# Minibinder variants against a SLATT domain-containing protein

The target is a SLATT domain-containing protein from Actinomycetes.

Target sequence: MALFFSTGVIAFPIGTGAFLGAFFDTVAVRLESGRRGSRLPALAALYADGELSHGRASAALAELDLVRAELARFTPDQVVWDADDPAAQPPWGENIAPTISSLANWFVTSDGRPMLDVLASALDASSRIGQPLRIR

Starting binder sequence: GIKPIDDELFARLERWAREDEDFGLAFNYANDTAERELRRSPLVRVKREMLEEEDEITVFVEIYEGGKDRDNMILTPPKPQ

Structure prediction before any mutation:
């Protein structure tokens, strides 16, 4: 099932729930030592609640800048597909495009866009139109 | 099916944007984003398309740079009927 970030009447495509979960699992394991929300509370709340008020969009965008900078320090083989199953791998295995050089550009949405850019766009839209950001 | 948005369809959407606050905020956001990207880079292209089904209209605003997708915003304006 394909998921979207949505705010008001705008939707931004993501991918599968497993893909989105892998992003947040990787962030939690690599950036938060497995303690979800300890460094990135707004992003953690978005995923946990499926919703983030537009008033928290600026905080989430600042957190996303931190995620982008720090994920760039990890190699693609350090992705965490499922924090609860260390043997889990993405469906494509380790067969990734040669241009993917770090975890900062590893996550690409179903329509071919960098995940971090899509989430940034959705948060910006939520802030500007004054409506919550939802995962639907 | 999906078709490009010509001047007449764009004028229809502008009228809806003035009449519906939620669609207006979304439509204006999408157009402001497209204008900003077009000013930033000569490689940027914007494609606006509409899918009209029996009682639903979906607007796609797609921003490309150098043949790569940059943004894909999907808008569902209020039903006119």
């Amino acid at each position: 099932m394909a998921l979207f970030f949505s705010t008001g009447v705008i939707a931004f495509p993501i991918g599968t729930g497993a893909f989105l979960g892998a992003f947040f699992d990787t962030v939690a394991v690599r950036l938060e030592s497995g303690r979800r929300g300890s460094r990135l509370p707004a992003l953690a709340a978005l995923y946990a609640d499926g919703e983030l008020s537009h008033g928290r969009a600026s905080a989430a965008l600042a957190e996303l800048d931190l995620v982008r900078a720090e994920l760039a320090r990890f190699t693609p083989d350090q992705v965490v597909w499922d924090a609860d199953d260390p043997a889990a791998q993405p469906p494509w295995g380790e067969n990734i495009a040669p241009t993917i050089s770090s975890l900062a550009n590893w996550f690409v949405t179903s329509d071919g866009r960098p995940m971090l850019d899509v989430l940034a766009s959705a948060l910006d839209a939520s802030s500007r139109i004054g409506q919550p950001l939802r995962i639907r | 099916g999906i078709k490009p948005i010509d001047d007449e369809l764009f004028a229809r959407l502008e009228r809806w944007a003035r009449e519906d606050e939620d669609f207006g905020l979304a439509f204006n956001y999408a157009n402001d984003t497209a204008e900003r990207e077009l000013r930033r880079s000569p490689l940027v292209r914007v494609k606006r398309e509409m899918l009209e089904e029996e009682d639903e209209i979906t607007v796609f605003v797609e921003i490309y740079e150098g043949g790569k997708d940059r943004d894909n915003m999907i808008l569902t304006p209020p039903k006119p009927q």

All structures, and every verdict on how a mutation affects binding, are computed rather than measured.

## 1. D22Q, F23W, L25I, R70Q

Together, D22Q, F23W, L25I and R70Q give a far poorer predicted binder than the starting design, which remains the reference. There, Leu25 on binder helix 2 rests against target Ile129, and Arg70 on strand 3 makes a backbone hydrogen bond to target Arg113. The variant cannot be placed reliably, so the cause is unclear.

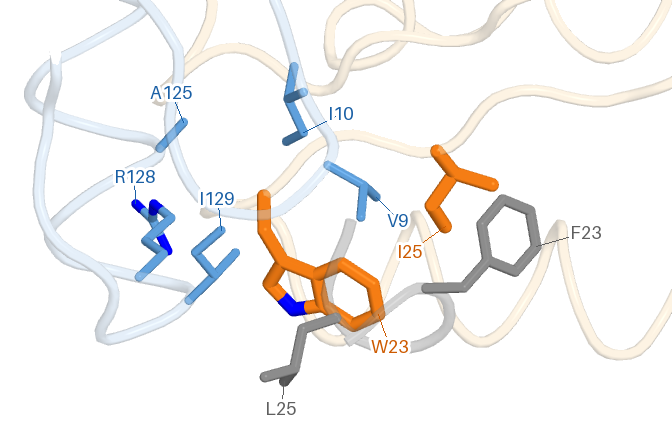
L25I and F23W overlaid on the reference pose near target Val9 and Ile129, with old side chains gray, new ones orange and target residues blue. In every panel, a dashed line is a polar contact in that particular model; some don't hold up in repeat predictions, and the text doesn't count them.

## 2. L25W

L25W makes the design less likely to bind, by the model. Like leucine, the tryptophan touches target Ile129. It gains no new partner, so its extra bulk may simply fit less well.

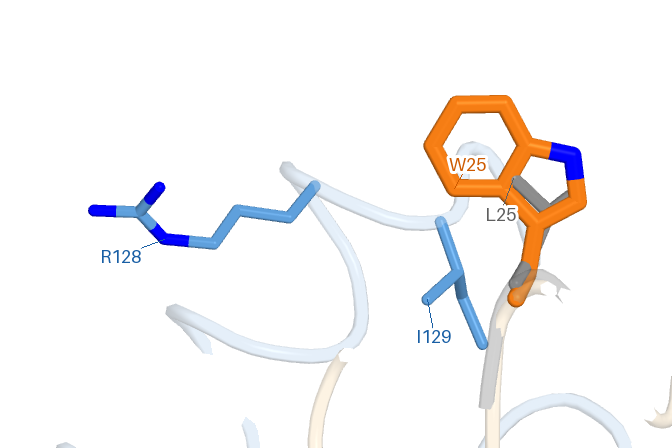
L25W beside target Arg128 and Ile129.

## 3. F10Y

F10Y leaves predicted binding about the same and is not kept. Neither ring at this position on binder helix 1 keeps steady contact with the target.

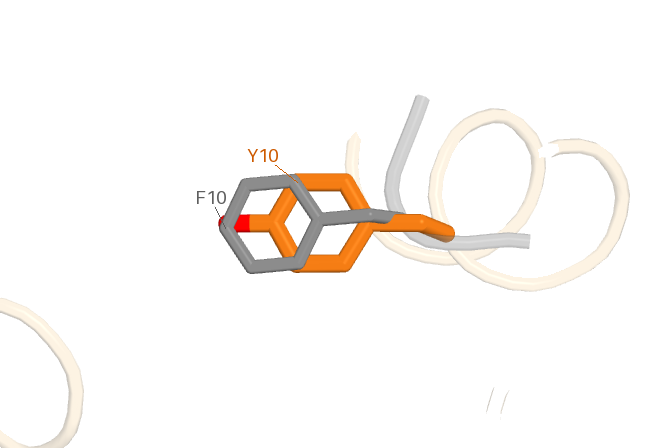
F10Y, with no target residue close enough to draw.

## 4. Y29I

With Y29I, the design is a far poorer predicted binder. Tyr29, on binder helix 2, nestles among target Ile10, Asp124, Ala125, Arg128 and Ile129 and hydrogen-bonds to Asp124. Isoleucine yields no dependable pose, perhaps because a short, branched side chain cannot replace a flat ring here.

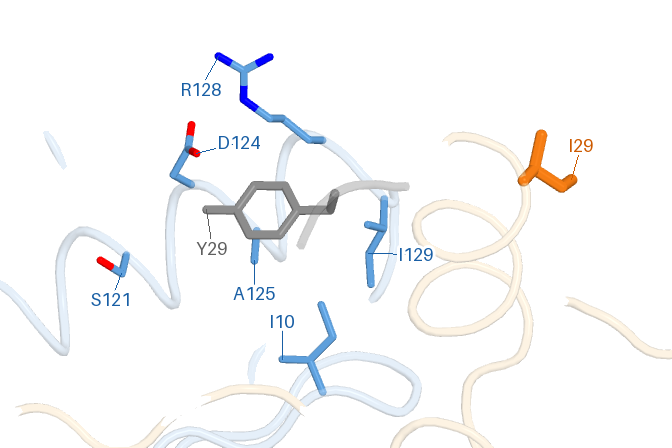
Y29I overlaid on the reference pose near target Ile10, Asp124 and Arg128.

## 5. F23L, L25R, D71E, L75F

Combining F23L, L25R, D71E and L75F lowers the modelled likelihood of binding. The mutated positions keep their partners, Phe75 adds target Val9, and binder Asp22 gains a hydrogen bond to target Gln131. Binder Tyr29, however, loses target Ile10. That may outweigh the gains, but no single mutation can be blamed.

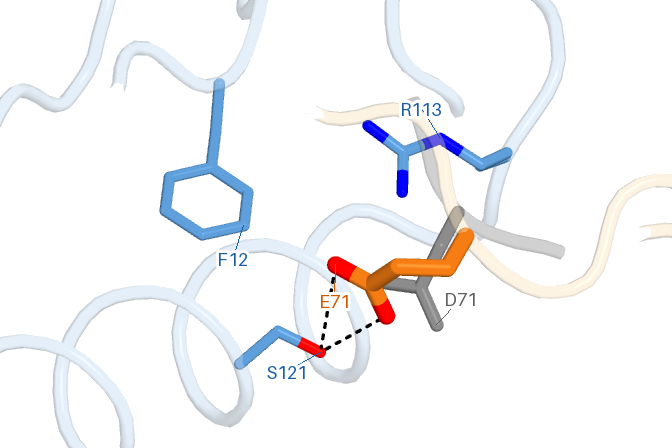
D71E near target Phe12, Arg113 and Ser121.

## 6. D71E

D71E alone produces a far better predicted binder and becomes the reference. Both acids on binder strand 3 form a salt bridge with target Arg113 and a hydrogen bond with Ser121. Elsewhere, binder Leu75 loses target Ile10, and binder Asp69 approaches the like-charged target Asp111. These contacts do not explain the gain, though glutamate's extra methylene may allow better geometry. The loss in variant 5 thus appears to involve its other mutations.

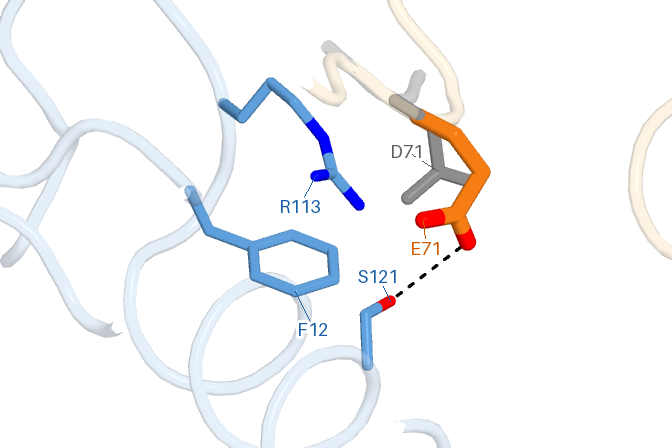
D71E alone, beside target Phe12, Arg113 and Ser121.

## 7. D22N, F23Y, R70K, L75R

The model rates the variant with D22N, F23Y, R70K and L75R far less likely to bind. In the reference, binder Asp22, Phe23 and Leu75 only graze target Val9, while Arg70 has its backbone bond to target Arg113. A charge near the nonpolar Val9 could be costly, but without a trustworthy pose this is conjecture.

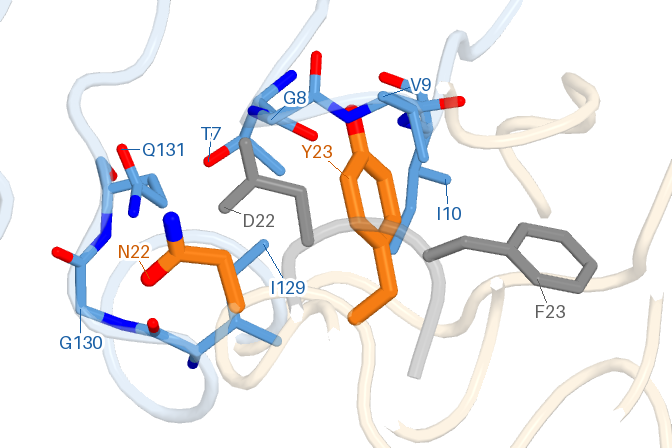
F23Y and D22N overlaid on the reference pose near target Val9 and Gln131.

## 8. L25M, Y29H, D69Y, M73Y

A poorer predicted binder results from L25M, Y29H, D69Y and M73Y. Binder Met25 and Tyr73 retain the old contacts, and Tyr69 lies against target Asp111 and Arg113. His29 picks up target Ile129 but loses Ile10 and the bond to Asp124. Binder Arg70 and Asn72 also lose their hydrogen bonds to the target, so the cost may be spread across helix and strand.

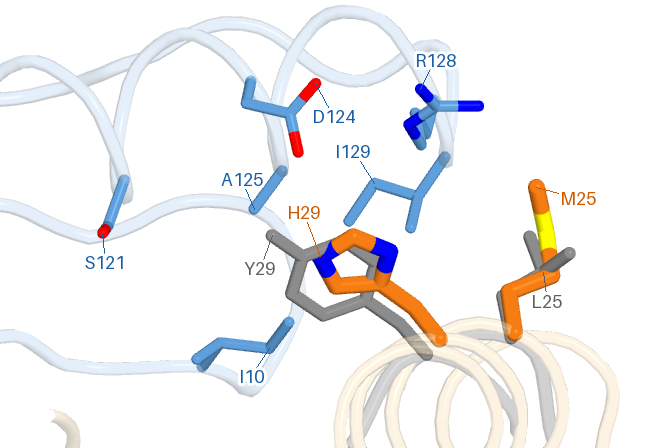
Y29H and L25M near target Ile10, Asp124 and Ile129.

## 9. A26I, Y29R, R70M, L75R

A26I, Y29R, R70M and L75R leave the design far less likely to bind, by the model. No reliable complex emerges. Binder Ala26 and Tyr29 both meet target Ile10 in the reference, so added bulk and charge there are plausible, but unseparated, causes.

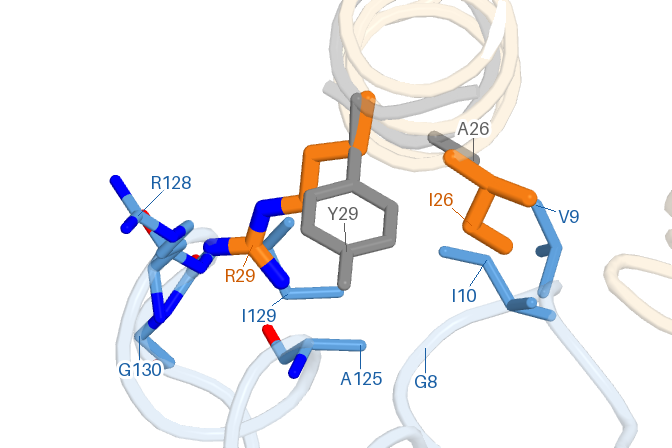
Y29R and A26I overlaid on the reference pose near target Ile10 and Arg128.

## 10. Y29W

Y29W is a much poorer predicted binder. The tryptophan keeps the hydrogen bond to target Asp124 but trades Ile10 for Phe12 and Ser121. Binder Leu75 regains target Ile10, while Met73 loses it and Ile74 loses target Pro13. The larger ring seems to disturb how the binder's strand sits.

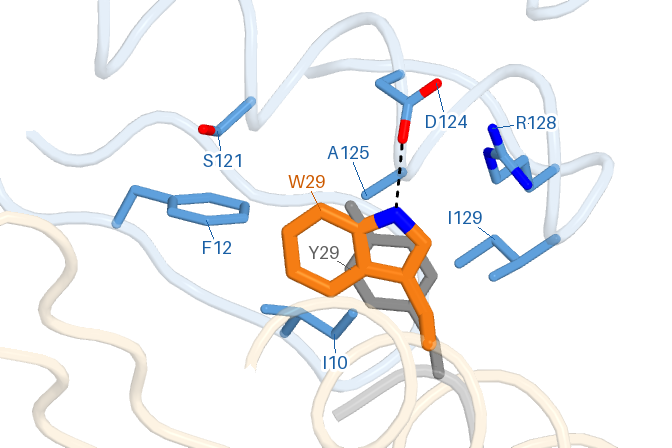
Y29W among target Ile10, Phe12, Ser121 and Asp124.

## 11. D69L

D69L is more likely to bind, by the model, and is carried forward. Asp69 on binder strand 3 holds a negative charge close to target Asp111, whereas leucine lies against both Asp111 and Arg113. Removing the repulsion while still covering this target loop probably accounts for the improvement.

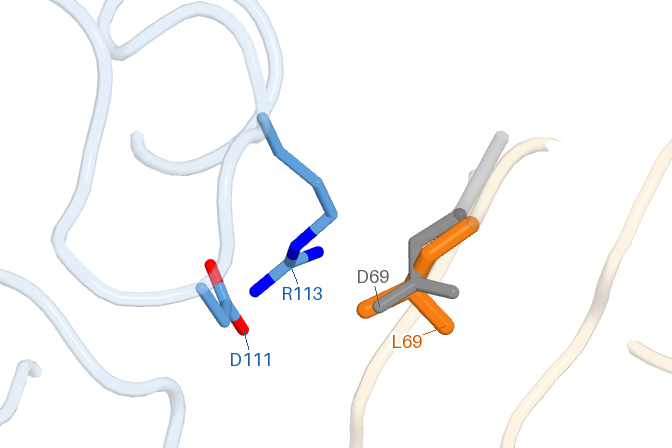
D69L beside target Asp111 and Arg113.

## 12. L25R, L69I, E71D, N72Y

Predicted binding falls with L25R, L69I, E71D and N72Y. Binder Arg25 still touches target Ile129, but Ile69 loses target Asp111, and Asp71 keeps its salt bridge without bonding to target Ser121. Tyr72 replaces a hydrogen bond to Asp111 with packing and adds a backbone bond to target Arg113. Given variant 6, shortening residue 71 is a likely contributor.

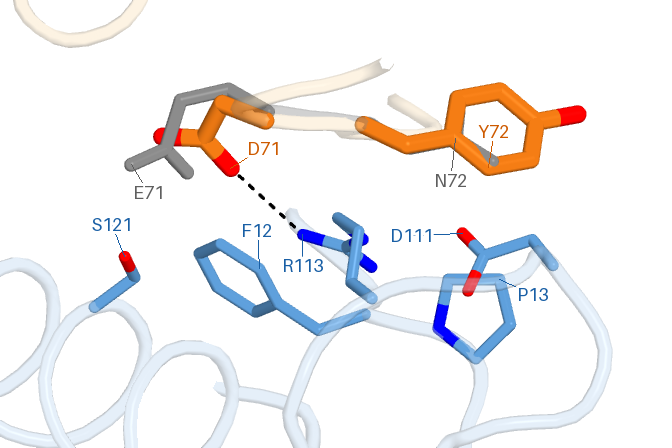
N72Y and E71D near target Pro13, Asp111, Arg113 and Ser121.

## 13. A26G

A26G gives a far poorer predicted binder. It removes the methyl group with which this helix 2 residue touches target Ile10, and the model finds no convincing pose. Lost packing or a more flexible helix may be responsible in this sequence context.

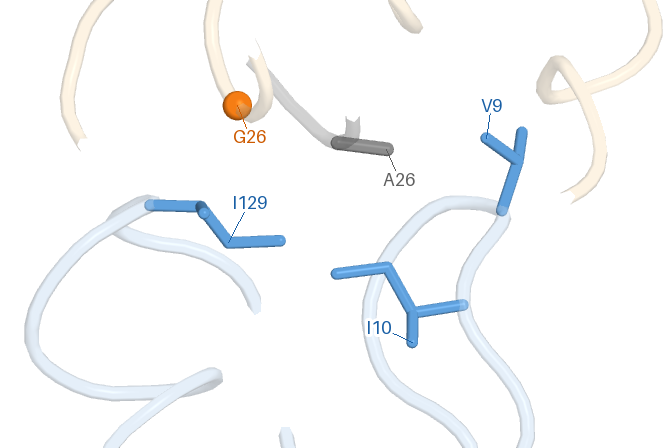
A26G overlaid on the reference pose near target Val9, Ile10 and Ile129.

## 14. I5V, A26G, R70I, P77A

I5V, A26G, R70I and P77A make a better predicted binder, and all four enter the reference. Binder Val5, in a loop, has no steady target contact, while Gly26 and Ala77 only brush the target. Ile70 makes a backbone hydrogen bond to target Arg113, which Arg70 hardly reaches in the previous reference, and Leu75 settles against target Val9. A better-seated strand may offset the glycine that is so costly alone, but no individual mutation can be credited.

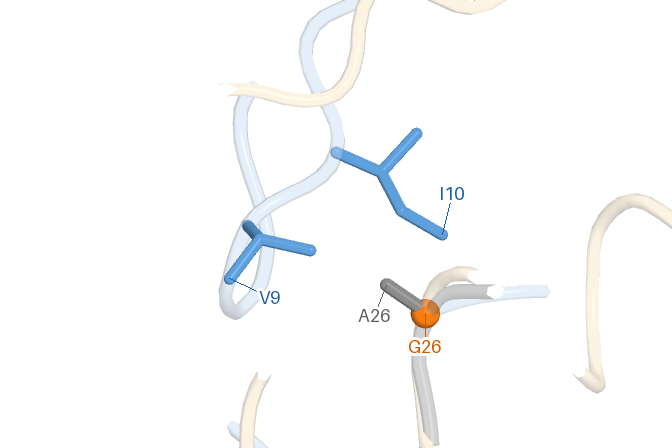
A26G beside target Val9 and Ile10.

## 15. L69I, I70N, E71Y, L75F

With L69I, I70N, E71Y and L75F, binding becomes far less likely in the model. Binder Tyr71 leans on target Ser121 but forms neither the hydrogen bond to it nor the salt bridge to Arg113. Ile69 loses target Asp111, and Tyr29 loses its packing against target Asp124. Asn70 and Phe75 preserve the old contacts. The missing charge pair is a reasonable suspect.

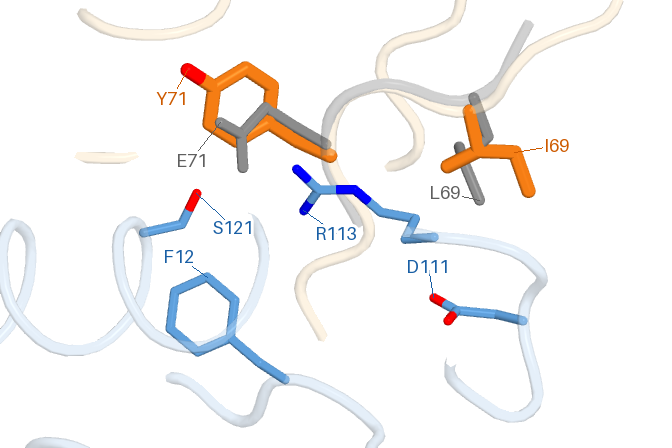
E71Y and L69I near target Asp111, Arg113 and Ser121.

## 16. F23I, G26M, E71Q, I74W

The variant carrying F23I, G26M, E71Q and I74W is a far poorer predicted binder. Binder Ile23 has no steady contact, Met26 meets target Val9, and Trp74 adds packing with target Phe4 and Ala11. Gln71 still bonds to target Ser121 but, being neutral, loses the salt bridge to Arg113. The added nonpolar contact may fail to compensate, or may itself crowd the interface.

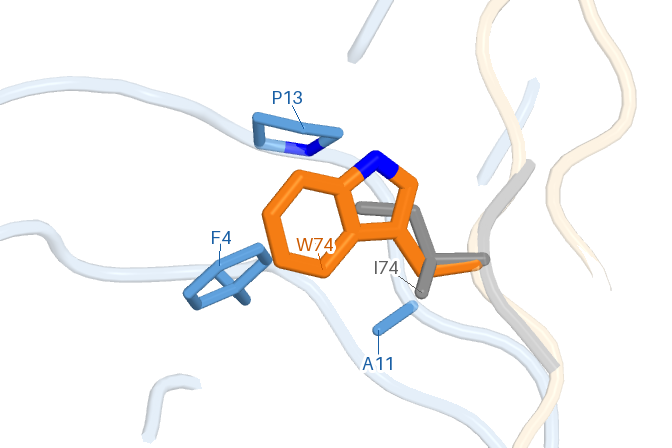
I74W beside target Phe4, Ala11 and Pro13.

## 17. Y29H

Y29H is about as likely to bind as the reference, by the model, so tyrosine stays. Histidine loses target Asp124, including the hydrogen bond, but keeps Ile10, Ala125, Arg128 and Ile129. This suggests that the ring's fit matters more than that bond.

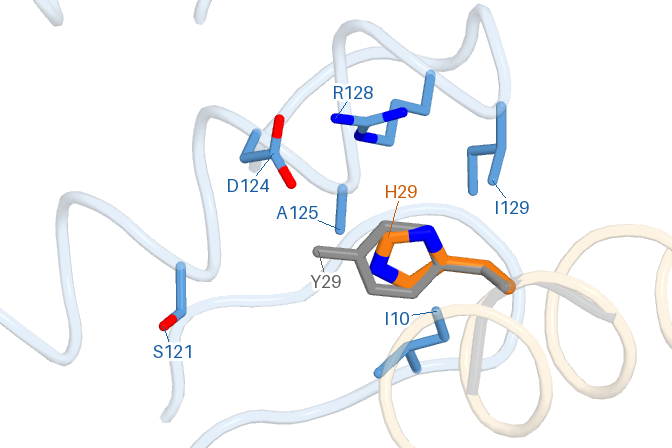
Y29H among target Ile10, Asp124, Arg128 and Ile129.

## The final design and what the target wants

Variant 14 is the best overall and a far better predicted binder than the start, with a confidently modelled interface. It carries I5V, A26G, D69L, R70I, D71E and P77A.

Final sequence: GIKPVDDELFARLERWAREDEDFGLGFNYANDTAERELRRSPLVRVKREMLEEEDEITVFVEIYEGGKLIENMILTAPKPQ

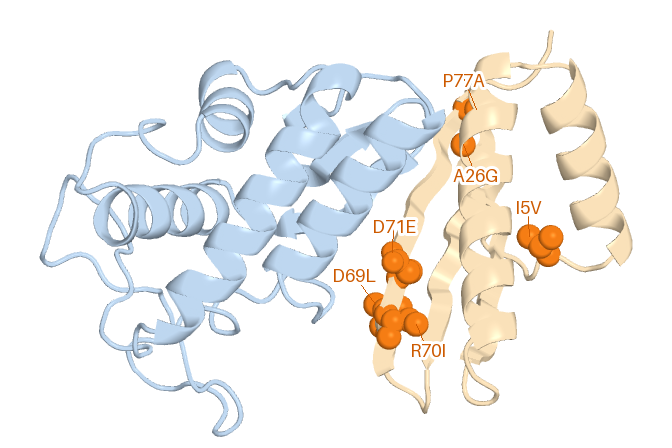
The final complex, with the target pale blue, the binder pale orange and side chains that differ from the start as orange spheres.

On binder strand 3, the predictions favor glutamate at 71, pairing with target Arg113 and Ser121, and uncharged leucine at 69, beside target Asp111. Binder Asn72 also hydrogen-bonds to Asp111. Backbone bonds from binder residues 70, 74 and 76 hold target Arg113, Ala11 and Val9, respectively. The binder's nonpolar Met73, Ile74 and Leu75 cover target Val9, Ile10, Phe12 and Pro13.

On helix 2, they favor a single aromatic ring at 29, tyrosine or histidine, between target Ile10 and the target helix, with Leu25 against target Ile129.

They disfavor isoleucine or tryptophan at 29, tryptophan at 25, and aspartate at 69 or 71. Neutral residues at 71 also fare badly, though they appear only alongside other mutations. Glycine at 26 depends on context: it is very costly alone but tolerated with I5V, R70I and P77A.